Target, a phospholipase D-like domain-containing protein from an archaeon: MKILDNPLSISNEILQIVKESNEFLYLISPCIQFGKNSYTELKLMKNAIIKSLKRNIDVNFITRTLNHSIESNESNYEKNLKFMHEEGCKIYFVSHLHAKIYCNESKALITSMNLYLASILNNKEIGVLLTKNSELAEYNKIISYAFYLTKSE

Starting binder, an 82-residue minibinder: LRLPPLTPEQKAKLRQIINEFKGGDDDVLQLMVIHLAEYLRQVADEYSDEELKEEVYRKADEAEEGSVEEQQEFVRVVESYL

A model of the two together, with the target as the first chain:
Amino acid sequence: MKILDNPLSISNEILQIVKESNEFLYLISPCIQFGKNSYTELKLMKNAIIKSLKRNIDVNFITRTLNHSIESNESNYEKNLKFMHEEGCKIYFVSHLHAKIYCNESKALITSMNLYLASILNNKEIGVLLTKNSELAEYNKIISYAFYLTKSE
Amino acid sequence: LRLPPLTPEQKAKLRQIINEFKGGDDDVLQLMVIHLAEYLRQVADEYSDEELKEEVYRKADEAEEGSVEEQQEFVRVVESYL
């Protein structure tokens, strides 16, 4: 079990979870937020996901139902989801989602951070990294929760 | 990239970013550059010189969109201030 107590290490671990996936990927975030330079962050995440899809990784986005998102431009949010779906990602919409969880077949990260990789150093963010090999029971419960979310819509 | 003298706190934060991502592959370099660029924009927001502020924003945007070689050079330039 590893505590990540800053946005830099959390963003790094999200990227590593995506890049290191060999079987499946769950990306769970109430909104897909991109920082001030959202095109660059989207490009980085898109490239990592496309590489995973080319390796036949089962990629699952789980996000909040589009109930007139209060995040930035709603049309950009929908365009990003459509693009990811067209590239082969499964998209699940879940009402009342507040969880932020990023996991693959070996690791699960539970965090305060939404799915975006740029964050200011002054944000107070925290995360807990579980590995399957070290925290098997807890890891399995997180994976079961992710699968449960895919069945709720 | 042209920066006015950095405070010790600003230098420490830039070092923290570089140390987190140093030695990674091209994707990790991209992530480092995103974080460096965002922090430099925050630093520039405090400038009274609007031309310098605009130049930092322009260089930050260029770095985020740059080639691997351009991003490596951006990191070296930032390091030169530390």
């Amino acid at each position: 079990m590893k505590i990540l107590d800053n946005p830099l290490s959390i963003s790094n671990e999200i990227l590593q979870i995506v890049k290191e996936s060999n079987e499946f990927l769950y990306l769970i975030s109430p909104c897909i937020q991109f920082g001030k330079n959202s095109y660059t962050e989207l490009k980085l995440m898109k490239n990592a996901i496309i590489k995973s899809l080319k390796r036949n990784i089962d990629v699952n986005f789980i996000t909040r139902t589009l109930n007139h998102s209060i995040e930035s431009n709603e049309s950009n949010y929908e365009k990003n989801l459509k693009f990811m779906h067209e590239e082969g990602c499964k998209i699940y919409f879940v009402s009342h989602l507040h969880a932020k969880i990023y996991c693959n077949e070996s690791k699960a990260l539970i965090t305060s951070m939404n799915l975006y990789l740029a964050s200011i150093l002054n944000n107070k963010e925290i995360g807990v990294l579980l590995t399957k090999n070290s925290e098997l029971a807890e890891y399995n419960k997180i994976i079961s929760y992710a699968f449960y979310l895919t069945k709720s819509e | 990239l042209r920066l006015p003298p950095l405070t010790p706190e600003q230098k420490a934060k830039l070092r923290q970013i570089i140390n987190e991502f140093k030695g990674g592959d091209d994707d990790v370099l991209q992530l480092m550059v995103i974080h460096l660029a965002e922090y430099l924009r925050q630093v520039a927001d405090e400038y009274s010189d609007e031309e310098l502020k605009e130049e930092v924003y322009r260089k930050a945007d260029e770095a985020e969109e740059g080639s691997v070689e351009e991003q490596q050079e951006f990191v070296r330039v930032v390091e030169s201030y530390l």

The site on the target comprised a helical stretch from P7 to K19, a second helical patch around T40, E41 and L44, and a loop from L117 to N122. The binder's first helix lay against target L8, while its second ran past L15, L44 and the loop. Binder D25 and D27 formed salt bridges with target K19, D27 also paired with K51, and the third helix reached target T40.

All structures and binding effects here were computed, and would need experiments to confirm them. Each variant was compared with the template, the best design up to that point, and mutations are numbered on the binder.

F21M was predicted to be harmful. In the first helix, F21 had rested against target L8 and N12. Methionine kept only the L8 contact, and neighboring E20 lost its hydrogen bond to N12. The broad, rigid ring probably supported this patch better than a flexible chain could.

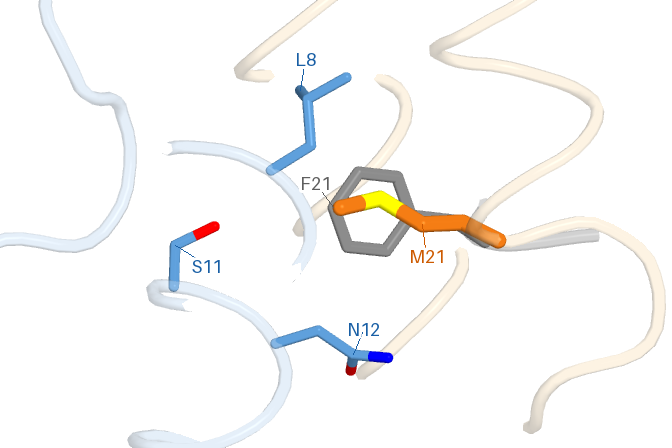
F21M near target L8, S11 and N12, with the old side chain in gray, the new one in orange and target residues in blue. These views use one predicted model apiece and draw its polar contacts as dashes; the discussion ignores those that don't recur across predictions.

K13Q left predicted affinity about the same. This first-helix lysine had only grazed target L121, and glutamine grazed L8 instead, so little was at stake in removing the charge. The template was kept.

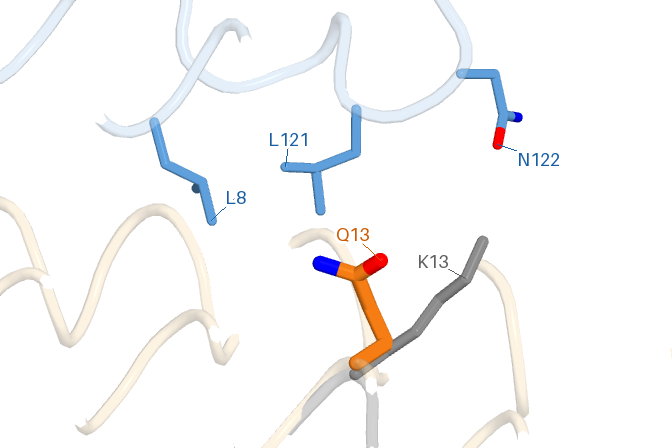
K13Q with target L8, L121 and N122.

With H35F, predicted affinity rose. H35, in the second helix, had contacted target L8 and A118 and made hydrogen bonds to S11 and the backbone of L117. Phenylalanine gave up those bonds and packed against L8, S11 and L121, while binder L31 also reached S11. A nonpolar ring between target leucines seemed to be worth more than the polar contacts it displaced. H35F entered the template.

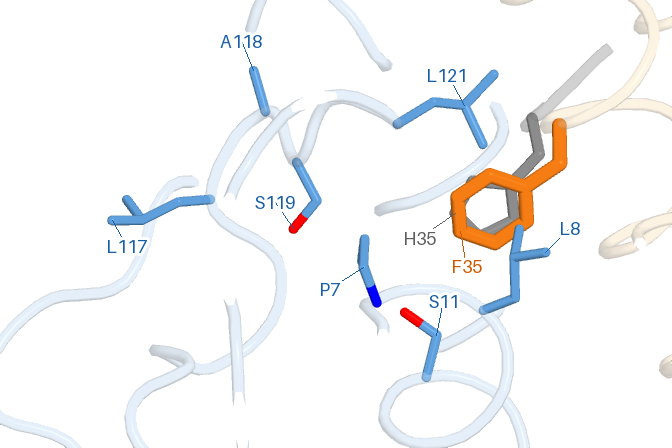
H35F among target L8, S11, L117, A118 and L121.

F21N was predicted to be very harmful. Like methionine, asparagine held on to target L8 but lost N12, and the hydrogen bond from binder E20 to N12 disappeared. This time binder Q16 also came away from L8, and E20 from S9. A small polar residue apparently preserved even less of the packing around the ring.

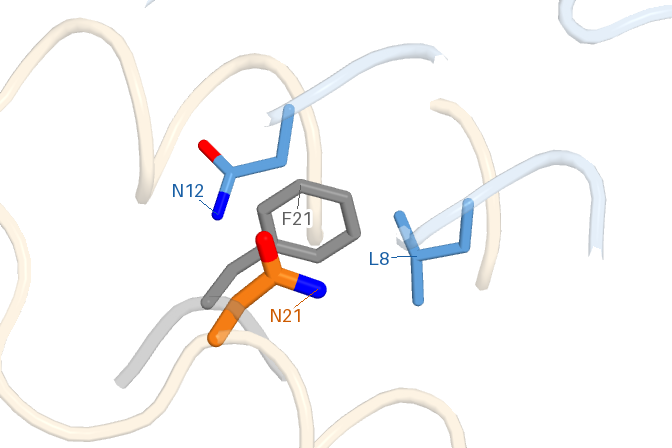
F21N beside target L8 and N12.

D25E/L31F sharply lowered predicted affinity. The longer acid at loop position 25 kept the salt bridge to target K19. In the second helix, F31 retained the leucine's contacts with target S11, L15 and L44 and added M45, but binder F21 lost L8 and I34 lost E41. The bulkier ring may have shifted its neighbors, although the two mutations were not tested separately.

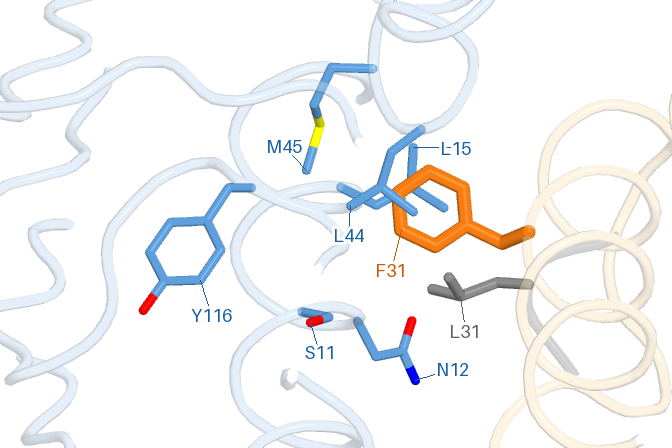
L31F with target S11, L15, L44 and M45.

L31I also brought a large fall in predicted affinity. Leucine had fitted against target S11, L15 and L44, whereas isoleucine only brushed L15, L44 and A118. The two are equal in size and similarly nonpolar, so shape was the likely cause: isoleucine branches closer to the backbone and fills a different space.

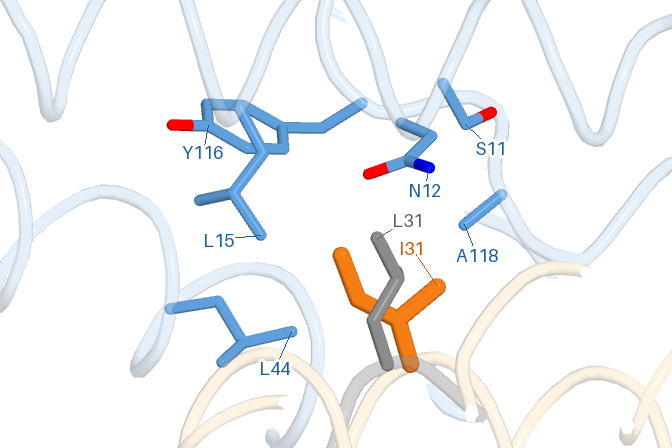
L31I near target S11, L15, L44 and A118.

I34M was predicted to be harmless, with no clear gain. The second-helix isoleucine had lain against target T40 and E41, and methionine met E41, L44 and L117. One set of packing partners seemed about as good as the other, and I34 stayed.

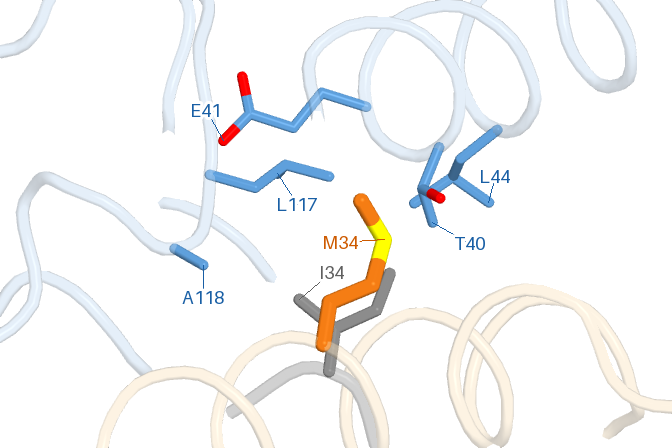
I34M with target T40, E41, L44 and L117.

E64L was predicted to be helpful. This third-helix position touched target T40 both before and after, so the contacts alone did not explain the gain. Leucine might suit the threonine's methyl group better, or removing an acid near target E41 might ease repulsion. E64L joined H35F in the template.

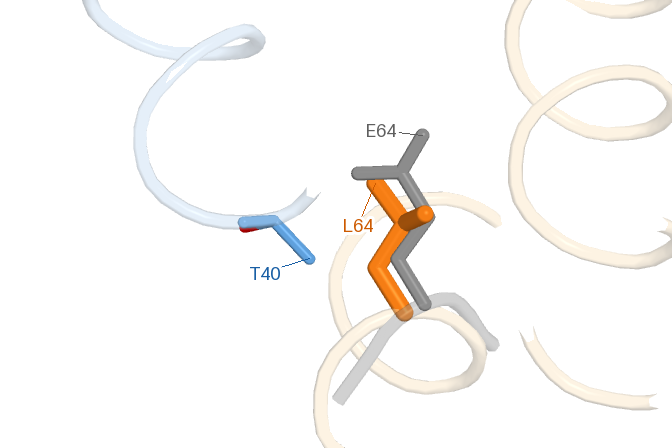
E64L beside target T40.

For Q30A, predicted affinity hardly moved. Shortening this second-helix side chain left only a faint contact with target L44, while binder E65 gained a salt bridge to target K43. The glutamine appeared dispensable, but the variant was not adopted.

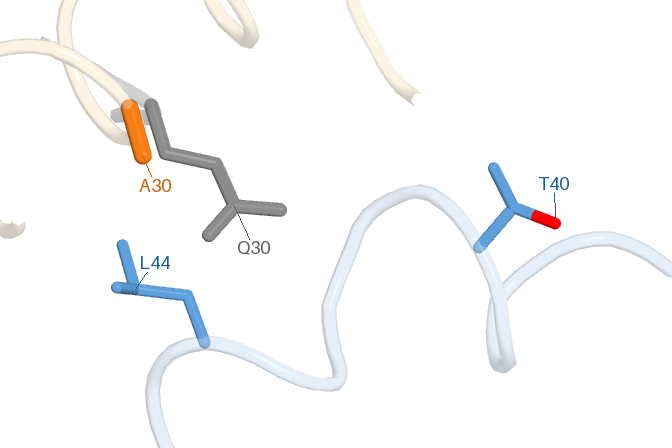
Q30A with target T40 and L44.

Q42R/L64D was predicted to be harmful. Q42, in the second helix, had hydrogen-bonded to target N122, and arginine found no stable partner. D64 still touched target T40, but put an acid back where replacing one had helped. Either mutation, or both, could have caused the loss.

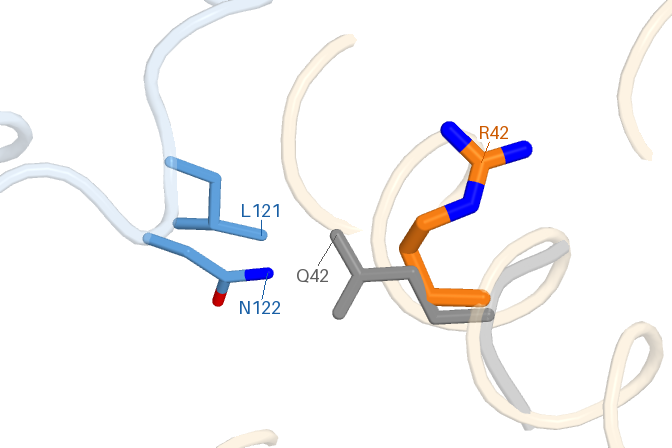
Q42R near target L121 and N122.

L31W/F35Y lowered predicted affinity. Tryptophan traded contact with target S11 for M45. Tyrosine kept most of the phenylalanine's packing and restored the hydrogen bonds to S11 and the L117 backbone that histidine had made. Elsewhere, binder E20 gained a hydrogen bond to S9, but F21 lost L8, D27 lost L44 and Q42 lost N122. Two enlarged side chains may have disturbed the wider fit by more than the new bonds repaid.

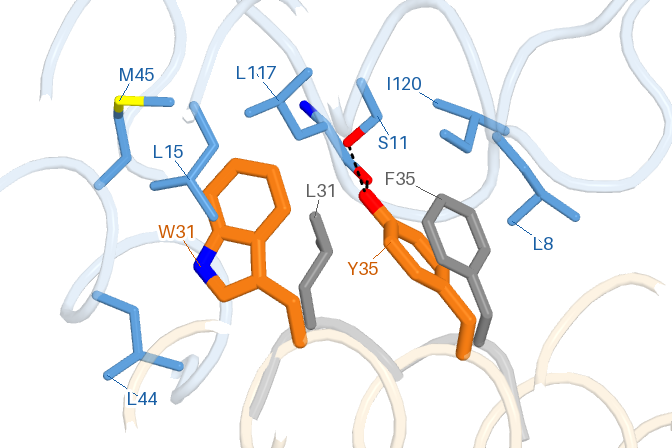
L31W/F35Y among target L8, S11, L15, L44, M45 and L117.

Under I34V/R41A, predicted affinity fell steeply. Valine contacted target T40 and E41, where isoleucine in this template had contacted E41 and A118. Binder position 41, also in the second helix, had no lasting target contact as either residue. Some new contacts appeared, but binder E20 lost its bond to N12, D27 left L44 and E38 stopped packing against L121. Valine may have been too short, or R41 may have supported the binder's own structure; this pair could not distinguish the two.

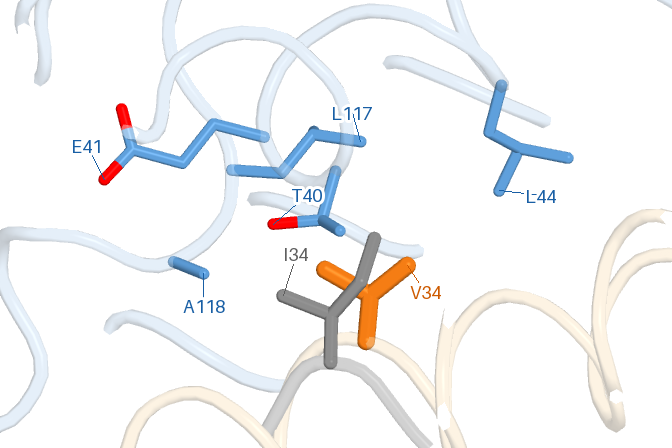
I34V with target T40, E41 and A118.

L31D/L64Y was predicted to be strongly harmful. The variant could not be placed reliably on the target, so its contacts could not be interpreted. Burying a charge where leucine had met target L15, L44 and L117 would be expected to be costly, though the tyrosine at 64 may have contributed.

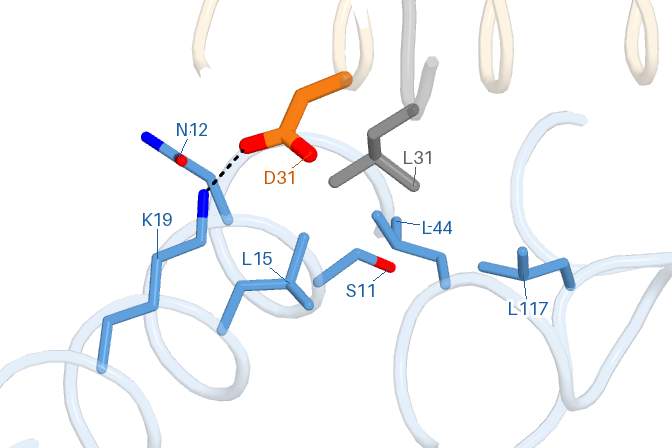
L31D with target S11, L15, L44 and L117.

K13M made little difference to predicted affinity. Lysine had rested on target L121 in this template, and methionine made no persistent contact. As with glutamine earlier, the result suggested that position 13 contributed little.

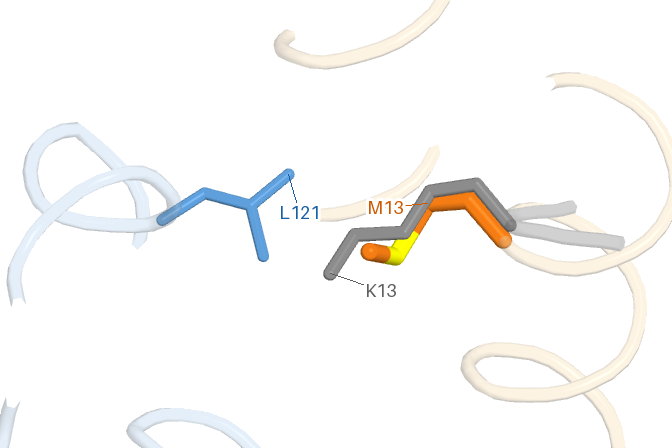
K13M near target L121.

V28F/Q30A raised predicted affinity. V28, early in the second helix, had scarcely reached target L15 and Q16. Phenylalanine spread across N12, L15, Q16 and K19, while A30 only skimmed T40 and L44. Because Q30A alone had been neutral on the same template, the gain most likely came from the ring covering a helix surface that valine left open. Both mutations were carried forward.

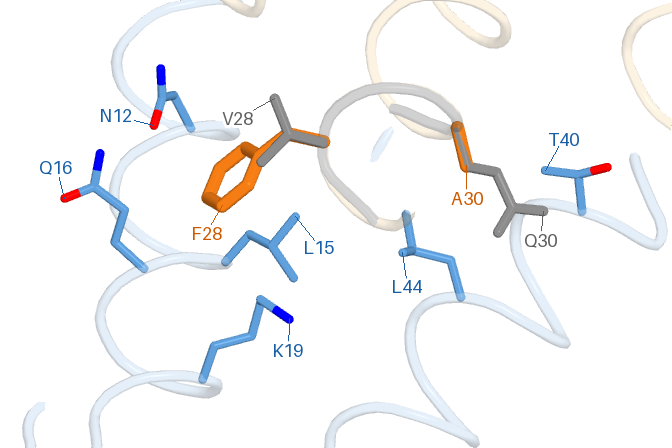
V28F/Q30A with target N12, L15, Q16, K19, T40 and L44.

L31S/E38H was predicted to be harmful. Serine was left with weak contacts to target L15 and L44. E38, in the second helix, had hydrogen-bonded to the backbone of target S119, I120 and L121, an arrangement well suited to a carboxylate facing loop amides. Histidine packed against the loop without making those bonds, and binder E20 lost its bond to N12. Both mutations removed plausible anchors, so neither could be singled out.

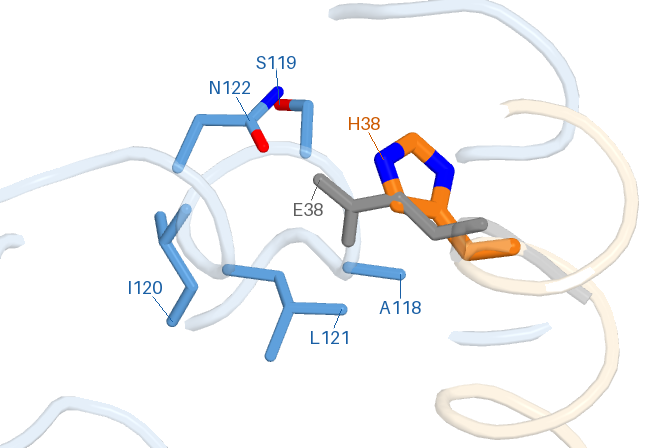
E38H beside target A118, S119, I120 and L121.

E65M was predicted to be neutral. This third-helix glutamate had made only glancing contact with target Y39, T40 and K43, and methionine merely brushed T40. The position seemed too peripheral for the swap to matter, and the template stood.

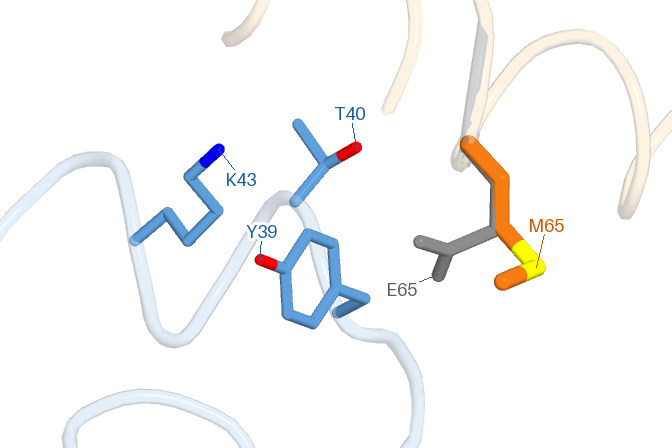
E65M with target Y39, T40 and K43.

The best design was V28F/Q30A/H35F/E64L, with a confidently modelled interface and a predicted affinity well above that of the starting binder: LRLPPLTPEQKAKLRQIINEFKGGDDDFLALMVIFLAEYLRQVADEYSDEELKEEVYRKADEALEGSVEEQQEFVRVVESYL

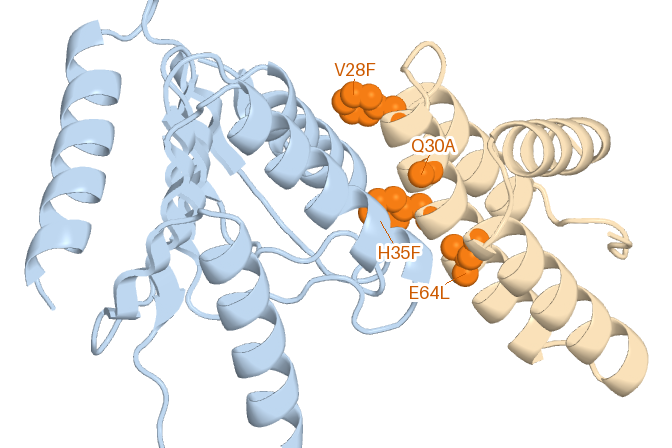
The final complex, with the target in pale blue, the binder in pale orange and the side chains that differ from the start as orange spheres.

For this target, the predictions favored a nonpolar core with closely fitted shapes. On the binder, that meant phenylalanine at 21 against target L8 and N12, at 28 across the helix from N12 to K19, and at 35 between L8 and the loop. Leucine was preferred at 31, against L15 and L44, and at 64, beside T40, while position 34 accepted isoleucine or methionine. Around this core, the best design retained polar links from binder E20 to target N12, D25 and D27 to K19, D27 to K51, E38 to the loop backbone and Q42 to N122, although none was tested in isolation. Binder positions 13, 30 and 65 tolerated the substitutions tried.

The predictions argued most clearly against giving up the ring at 21 or replacing L31, even with isoleucine. Paired mutations also counseled caution over shortening I34, returning an acid to 64, or breaking the hydrogen bonds of E38 and Q42.